# Two helices on a greasy strand face with acidic edges

A sheet of β-strands offers a binder an awkward mixture. Here the target's exposed strands carry hydrophobic side chains (Phe22, Ile86, Ile91, Leu93, Met124), but acids surround them: Glu20 and Glu122 on the strands, Asp45, Glu46 and Asp67 in the loops. A binder has to cover the greasy part and also answer the negative charge.

The target is a bacterial DUF1934 family protein. The binder is a 69-residue minibinder that reaches it with two helices. Every structure and every outcome below is computed; nothing has been measured in a laboratory.

Target sequence: MENNVNIQTKQVVKQHGNKEKFSHSTQGSWQKRNAEFIRYNEQIDEAQVQVTVKIEDSGVKIIRKGDIKMNLHFVEGEDTITLYEITGGRIPLTVRTHSIIQFVTADGGKLKVHYDLIQDEEKMGTYQYEIIYKEIAK

Starting binder sequence: MTKAEKIEQAIRYNTVNFNFYELMYNRIYAFYKENGMEESARILLEGYLARKARFERAIAQLKRELAAQ

Modelled complex:
């Protein structure tokens, strides 16, 4: 079953000693089966990024395709490895998940993930991702 | 949000992504250099360079748009 939802996202990025915040409001789809899937487009300026959020008992995946290509897997309190493709090989990127907070109601939900990205044992940045989604009454 | 505020947020969004791809490029380039592959690094990292350049161009364009406000 797939429902239309209103989506609000907030992101906090800490890089190079700087903290940046940005938010986005859009519509997307929400599907509940063995796992939850939330799909939406992130369009800020000319950038087009298709986003899939997969929520399951074992963890969360956020998959970005388009002008940004990044697949992240979160397991609370654990490090996971994402293999990022380059010409001629793959580079490991460590996702260190500090916390995952989720609320689900009959008509929507909220997910918040706090994590680091680490490459070659050095931190690239610290991130917070929040999504609030609610069914559109029909 | 005003138009100027939307442009400012777009600048921040593109800057964060530019910084990510620049950092990845520089760190992987250093790895290639340490392993004697420095001359090949540009070709091997072309996808990172392309995305970095895309975000850099977007930042420049958005800054011009903001100045015209």
């Amino acid at each position: 079953m797939e429902n239309n939802v209103n989506i609000q996202t907030k992101q906090v990025v800490k890089q190079h000693g700087n903290k940046e915040k940005f938010s986005h409001s859009t519509q997307g789809s929400w599907q509940k089966r063995n796992a939850e899937f939330i799909r939406y487009n992130e369009q800020i300026d000319e950038a087009q990024v298709q986003v899939t959020v997969k929520i399951e008992d074992s963890g969360v995946k956020i998959i970005r395709k388009g002008d940004i290509k990044m697949n992240l897997h979160f397991v609370e309190g654990e490090d996971t490895i994402t293999l990022y493709e380059i010409t001629g090989g793959r580079i490991p990127l460590t996702v260190r998940t500090h916390s995952i907070i989720q609320f689900v109601t009959a008509d929507g939900g909220k997910l918040k993930v706090h994590y680091d990205l680490i490459q070659d044992e050095e931190k690239m940045g610290t991130y917070q991702y929040e999504i609030i989604y609610k069914e559109i009454a029909k | 949000m005003t138009k100027a505020e939307k442009i400012e947020q777009a600048i921040r969004y593109n800057t964060v992504n530019f910084n990510f791809y620049e950092l990845m490029y520089n760190r992987i380039y250093a790895f290639y250099k340490e392993n004697g592959m420095e001359e090949s690094a540009r070709i091997l990292l072309e996808g990172y360079l392309a995305r970095k350049a895309r975000f850099e161009r977007a930042i420049a364009q958005l800054k011009r748009e903001l100045a015209a406000q």

In the starting model, helix 1 lies over the strands, with Arg12 paired to Glu20, Arg27 paired to Glu122, and Val16, Phe20 and Met24 on hydrophobic ground. Helix 2 covers Ile86 and the loops. Each round changes the template, the best design so far.

## Helix 1's lower half and the Asp45 loop

Round 1 makes four substitutions: Leu23Glu, Arg27Lys, Ser40Glu and Ala58Arg. Predicted affinity rises sharply, and all four join the template. On helix 1, Glu23 still rests on Met124 but sits near the like-charged Glu122, while Lys27 keeps the salt bridge to Glu122 and loses several hydrogen bonds. On helix 2, Glu40 has no steady contact, whereas Arg58 forms salt bridges with Asp45 and Glu46, which Ala58 could not. That new charge pairing may contribute, but the round cannot isolate it.

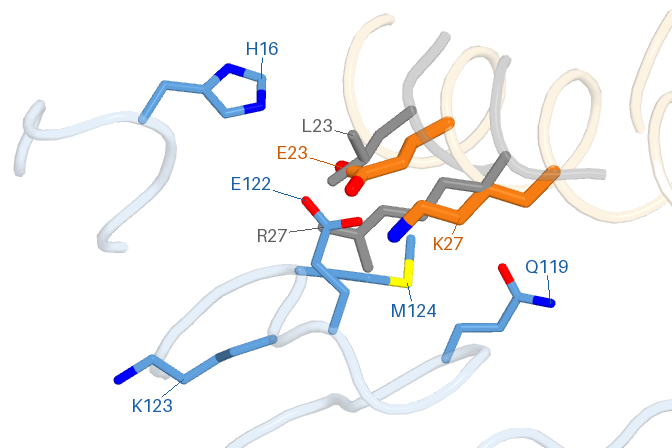
Leu23Glu and Arg27Lys beside target residues His16, Gln119, Glu122, Lys123 and Met124, with the old side chains gray, the new ones orange and the target's residues blue. Dashes in these pictures mark polar contacts in a single prediction; the text follows the consensus of the predictions, so the two can differ.

Round 2 tries Ile28Phe and Tyr32His, near the end of helix 1. The modelled interface deteriorates, so the template stays. Phe28 still packs against Ile91, as isoleucine did. His32 has no steady contact, where Tyr32 had covered Ile86. The smaller, more polar ring probably suits that greasy spot less well.

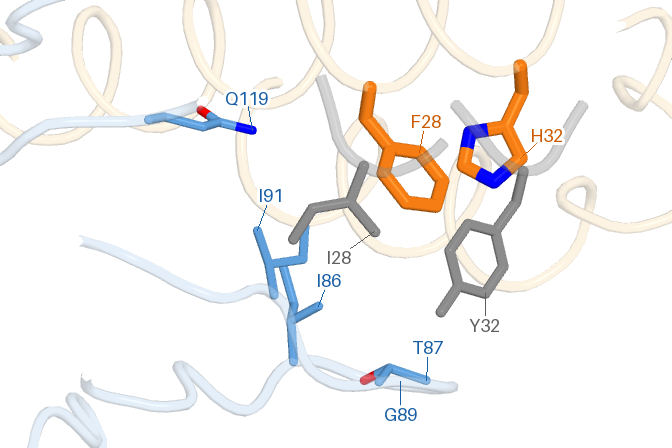
Ile28Phe and Tyr32His near target residues Ile86, Thr87, Gly89, Ile91 and Gln119.

Round 3 pairs Lys27His with Arg58Lys. Computed binding goes down by a large margin, and neither is kept. Lys27 had bridged to Glu122 and Arg58 to Asp45 and Glu46; the model places neither replacement with confidence, so the contacts explain little. Histidine is mostly uncharged at neutral pH, which may weaken the pairing with Glu122.

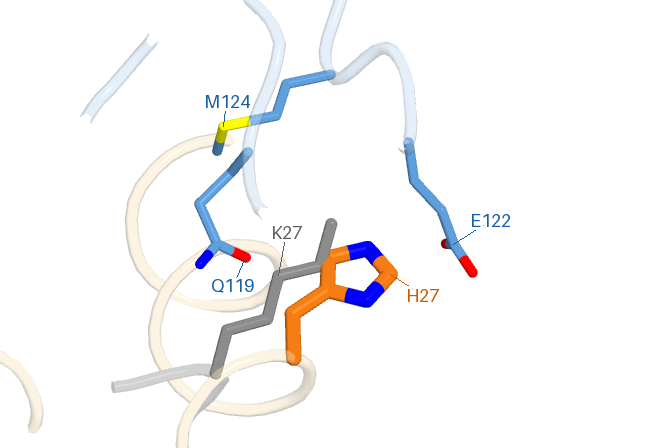
Lys27His near target residues Gln119, Glu122 and Met124.

## The patch from Tyr84 to Met124

Round 4 brings Met24Tyr, in the middle of helix 1's contact face, and Lys63Leu, on helix 2. The pair is expected to help, and both are carried forward. Met24 touched Gln119 and Met124; Tyr24 reaches those plus Tyr84, Ile91 and Leu93. Residue 63 has no steady contact before or after. The larger aromatic side chain's wider coverage is a possible reason, though the two changes arrive together.

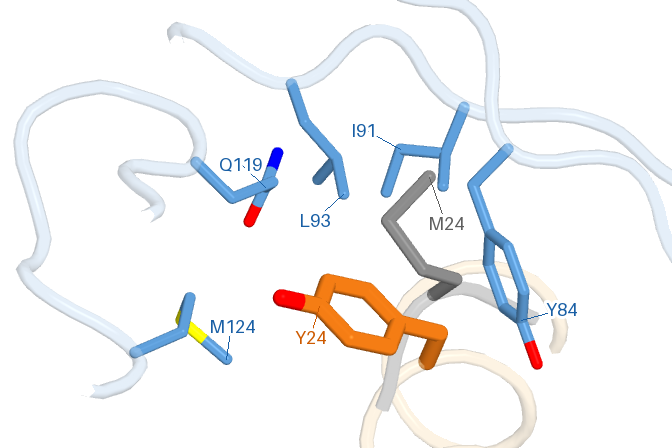
Met24Tyr over target residues Tyr84, Ile91, Leu93, Gln119 and Met124.

Round 5 returns position 24 to methionine with Tyr24Met and adds Arg51His on helix 2. Predicted affinity falls steeply, and the template is unchanged. Met24 now packs only on Met124, and His51 comes just within reach of Asp67. Gln9, at the start of helix 1, also loses its contacts with Phe22 and Ser23. The narrower coverage at position 24 could matter, but so could the change at 51.

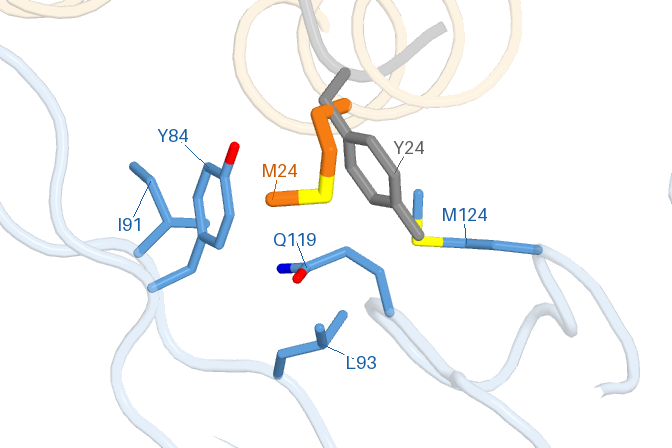
Tyr24Met, from round 5, near target residues Tyr84, Ile91, Leu93, Gln119 and Met124.

## Glu20, Phe22 and the patch again

Round 6 tests Arg12Lys on helix 1 and Leu44Tyr at the start of helix 2. The modelled interface deteriorates badly, and neither is adopted. Lys12 still lies against Glu20 and Phe22, but it lacks arginine's salt bridge to Glu20 and hydrogen bond to the backbone of Lys21. Tyr44 loses leucine's packing on Ile86 and Gly88. Either loss could be responsible.

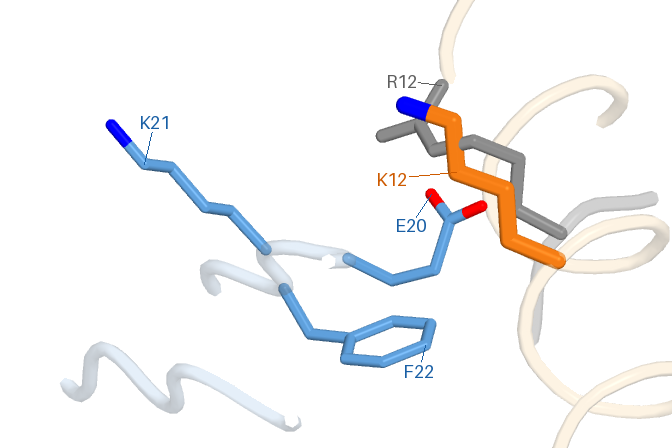
Arg12Lys beside target residues Glu20, Lys21 and Phe22.

Round 7 combines Thr15Lys with Tyr24Met. It is expected to hurt, and the template stands. Residue 15 has no steady target contact in either form. Met24 keeps Tyr84, Gln119 and Met124 but gives up Ile91 and Leu93, and Gln9 again lets go of Phe22 and Ser23. Reduced hydrophobic contact is a plausible part of the answer.

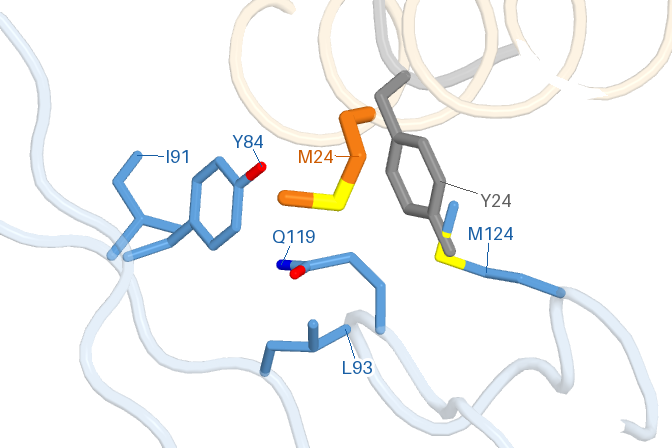
Tyr24Met, from round 7, near target residues Tyr84, Ile91, Leu93, Gln119 and Met124.

Round 8 changes four helix 1 residues: Arg12Tyr, Glu23Asp, Tyr24Phe and Lys27Met. Computed binding drops heavily, and none is kept. Phe24 covers the same residues as tyrosine, and Asp23 keeps the hydrogen bond to His16. The clear losses are the salt bridges from Arg12 to Glu20 and from Lys27 to Glu122. Removing two positive charges that face acids probably hurts, though the shares are unknown.

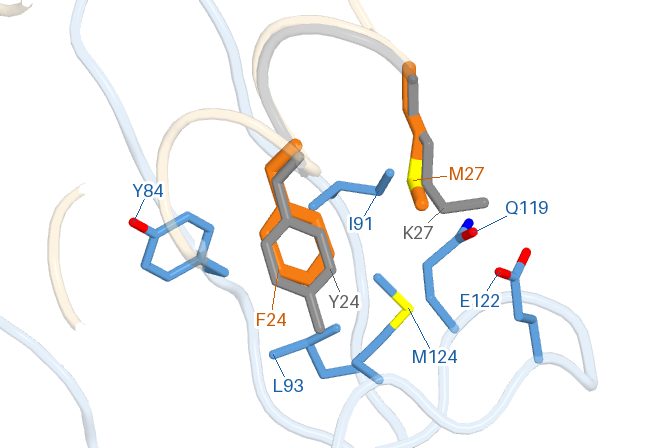
Tyr24Phe and Lys27Met near target residues Tyr84, Ile91, Leu93, Gln119, Glu122 and Met124.

Round 9 sets Tyr24Met beside Leu49Glu, on helix 2. Predicted affinity is much lower, so the template is retained. Met24 makes the same contacts as in round 7, and residue 49 has no steady contact in either form. A charge in place of a greasy side chain might disturb the binder itself, but the contacts cannot show that.

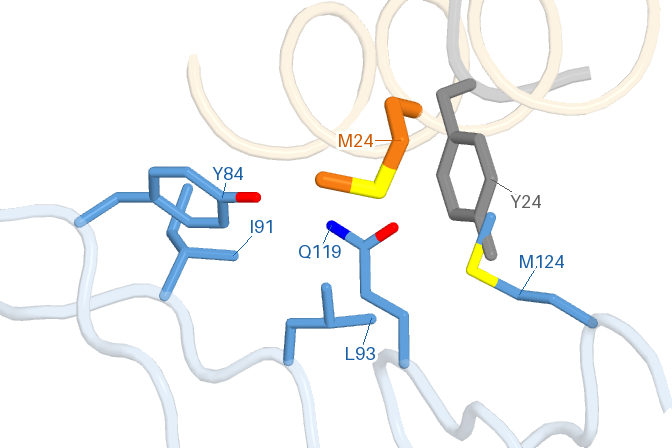
Tyr24Met, from round 9, near target residues Tyr84, Ile91, Leu93, Gln119 and Met124.

Round 10 joins Tyr24Met to Asn26Gln, one helix turn or less away. This time predicted affinity is higher, and both enter the template. Met24 packs on Tyr84, Ile91 and Met124, while residue 26 has no steady contact before or after. Nearby, Tyr13 gains a hydrogen bond to Gln11 and packing on His24, and Gln9 keeps its hold on Phe22 and Ser23. The contacts do not settle why methionine fares well here and poorly in other company.

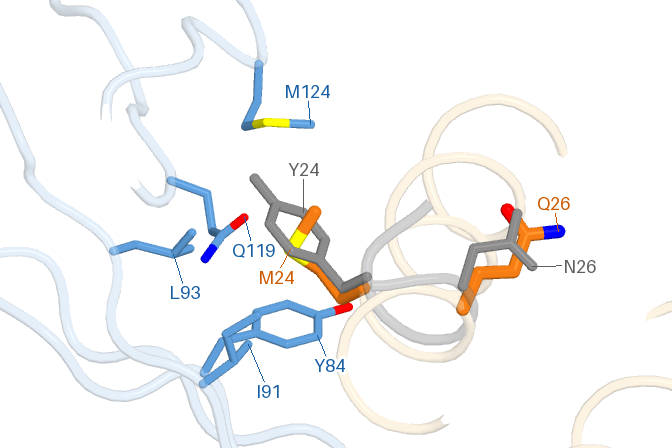
Tyr24Met and Asn26Gln near target residues Tyr84, Ile91, Leu93, Gln119 and Met124.

## Across both helices

Round 11 makes Val16Ala and Met24Gln on helix 1, with Gly47Ala and Arg54Met on helix 2. The modelled interface gets worse, and the template holds. Ala16 mostly loses valine's packing on Val13, Glu20 and Phe22; Gln24 no longer covers Met124; Met54 drops salt bridges to Asp45 and Asp67. Only Ala47 gains, against Thr87. Lost greasy contact and lost charge pairing may both count.

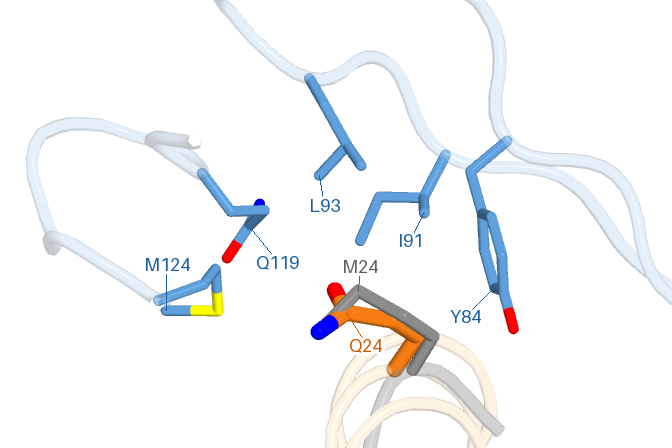
Met24Gln near target residues Tyr84, Ile91, Leu93, Gln119 and Met124.

Round 12 offers Phe20Trp, in helix 1's hydrophobic centre, and Leu44Gly. Predicted affinity falls, and neither is carried forward. Trp20 packs on the same residues as phenylalanine: Tyr84, Leu93, Leu117 and Met124. Gly44 has no side chain to cover Ile86, which Leu44 did, and this is the more visible loss.

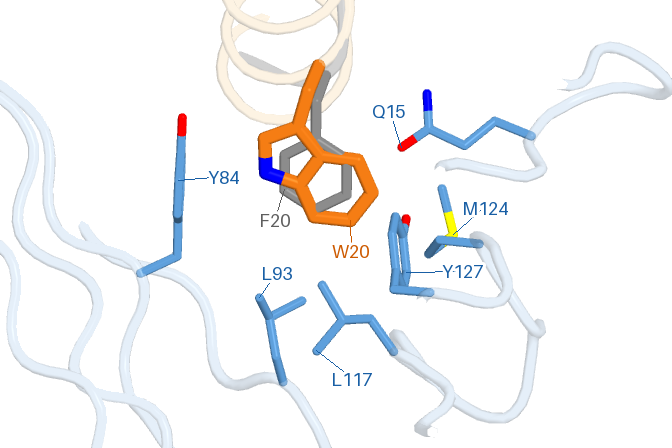
Phe20Trp among target residues Gln15, Tyr84, Leu93, Leu117, Met124 and Tyr127.

## The His16 corner and the Asp45 loop

Round 13 swaps in Glu23Phe and Arg58Asn. Predicted affinity is essentially unchanged, so the template stays. Phe23 packs on His16 and Met124, giving up a hydrogen bond to His16 but also an uneasy closeness to Glu122. Asn58 still touches Asp45 without arginine's hydrogen bond to its backbone. Gains and losses may simply cancel.

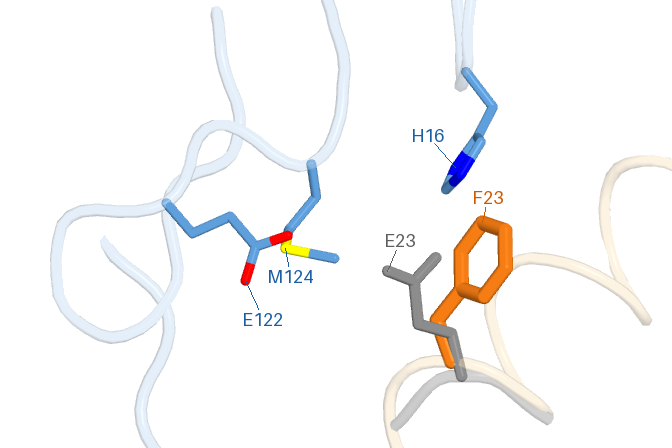
Glu23Phe near target residues His16, Glu122 and Met124.

Round 14 pairs Glu40Ala with Arg51Leu, both on helix 2. Computed binding stays level, and the template is not replaced. Residue 40 only grazes Gly88 in either form. Leu51 loses salt bridges to Asp45 and Asp67 but keeps its packing on Ile68. Arg54 pairs with the same two acids, which may soften the loss.

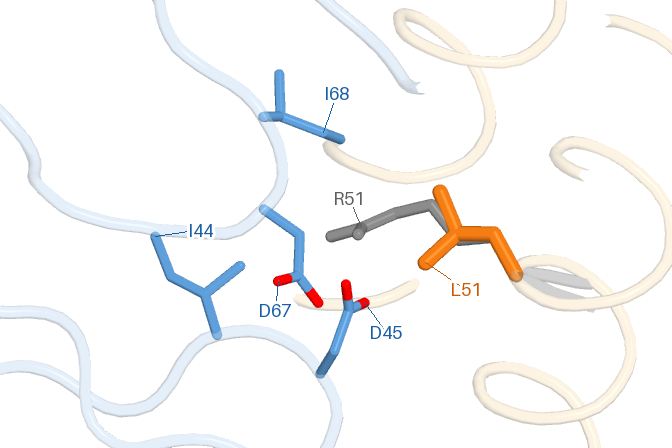
Arg51Leu near target residues Ile44, Asp45, Asp67 and Ile68.

Round 15 alters Lys6Glu, Lys27Arg, Glu40Ser and Arg58Ala. The prediction barely moves, and the template remains. Arg27 keeps the salt bridge to Glu122 and the hydrogen bond to Gln119, so the preserved positive charge may explain the tolerance. Ala58 still packs on Asp45, while residues 6 and 40 contribute little direct contact in either form.

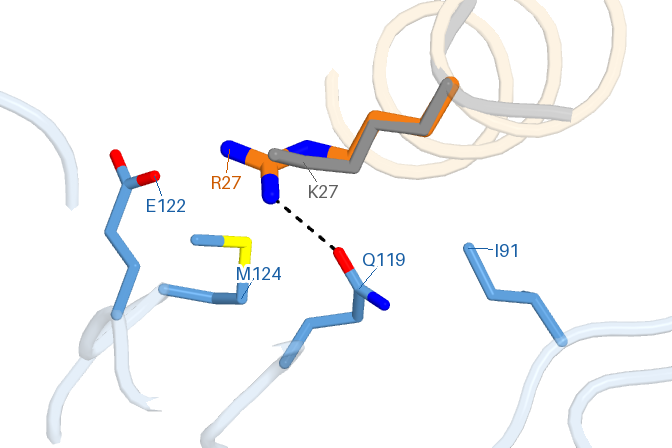
Lys27Arg near target residues Ile91, Gln119, Glu122 and Met124.

## Glu20 and the hydrophobic centre

Round 16 puts Arg12Tyr together with Phe20Trp. Predicted affinity falls far below the template's, and neither is kept. Tyr12 only grazes Glu20 and Phe22 and has no charge to replace arginine's salt bridge. Trp20 keeps phenylalanine's contacts and adds Gln15 and Met70, so the loss at position 12 looks the likelier cause.

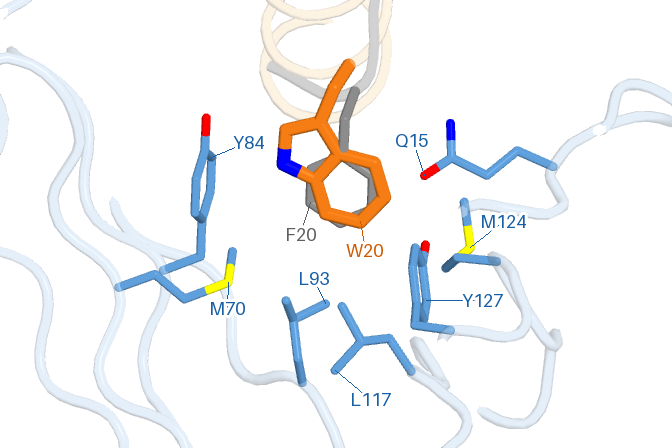
Phe20Trp among target residues Gln15, Met70, Tyr84, Leu93, Leu117, Met124 and Tyr127.

## What this target wants from a binder

The best design is the one from round 10, with a predicted affinity far above the start's. It carries Glu23, Gln26, Lys27, Glu40, Arg58 and Leu63, and has the original methionine back at position 24.

Final binder sequence: MTKAEKIEQAIRYNTVNFNFYEEMYQKIYAFYKENGMEEEARILLEGYLARKARFERRIAQLLRELAAQ

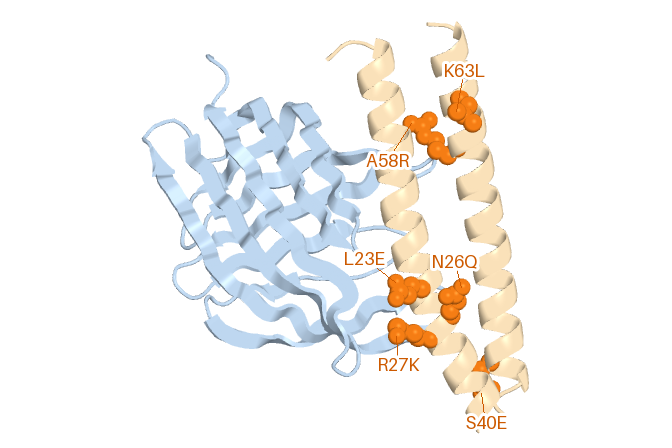
The whole final complex, with the target pale blue, the binder pale orange and the side chains that differ from the start as orange spheres.

The predictions favor positive charge facing the strand acids. Arginine at 12 meets Glu20, and every round that replaced it fell far, though always with other changes. At 27, lysine and arginine both appear to serve against Glu122; histidine and methionine came with large losses, again in company.

Between those charges, the site favors hydrophobic side chains: valine at 16, phenylalanine at 20 and leucine at 44. Shrinking 16 or 44, or enlarging 20 to tryptophan, brought no gain in any combination tried. Position 24 also belongs on the greasy patch, but whether tyrosine or methionine is better seems to depend on the rest of the design.

The Asp45 loop is more forgiving. Arg51 and Arg58 can each give way to some uncharged residues with little predicted change, while Arg54 was replaced only in a losing round of four substitutions. The safest reading is to keep the charges at 12 and 27, keep the centre greasy, and explore the edges first.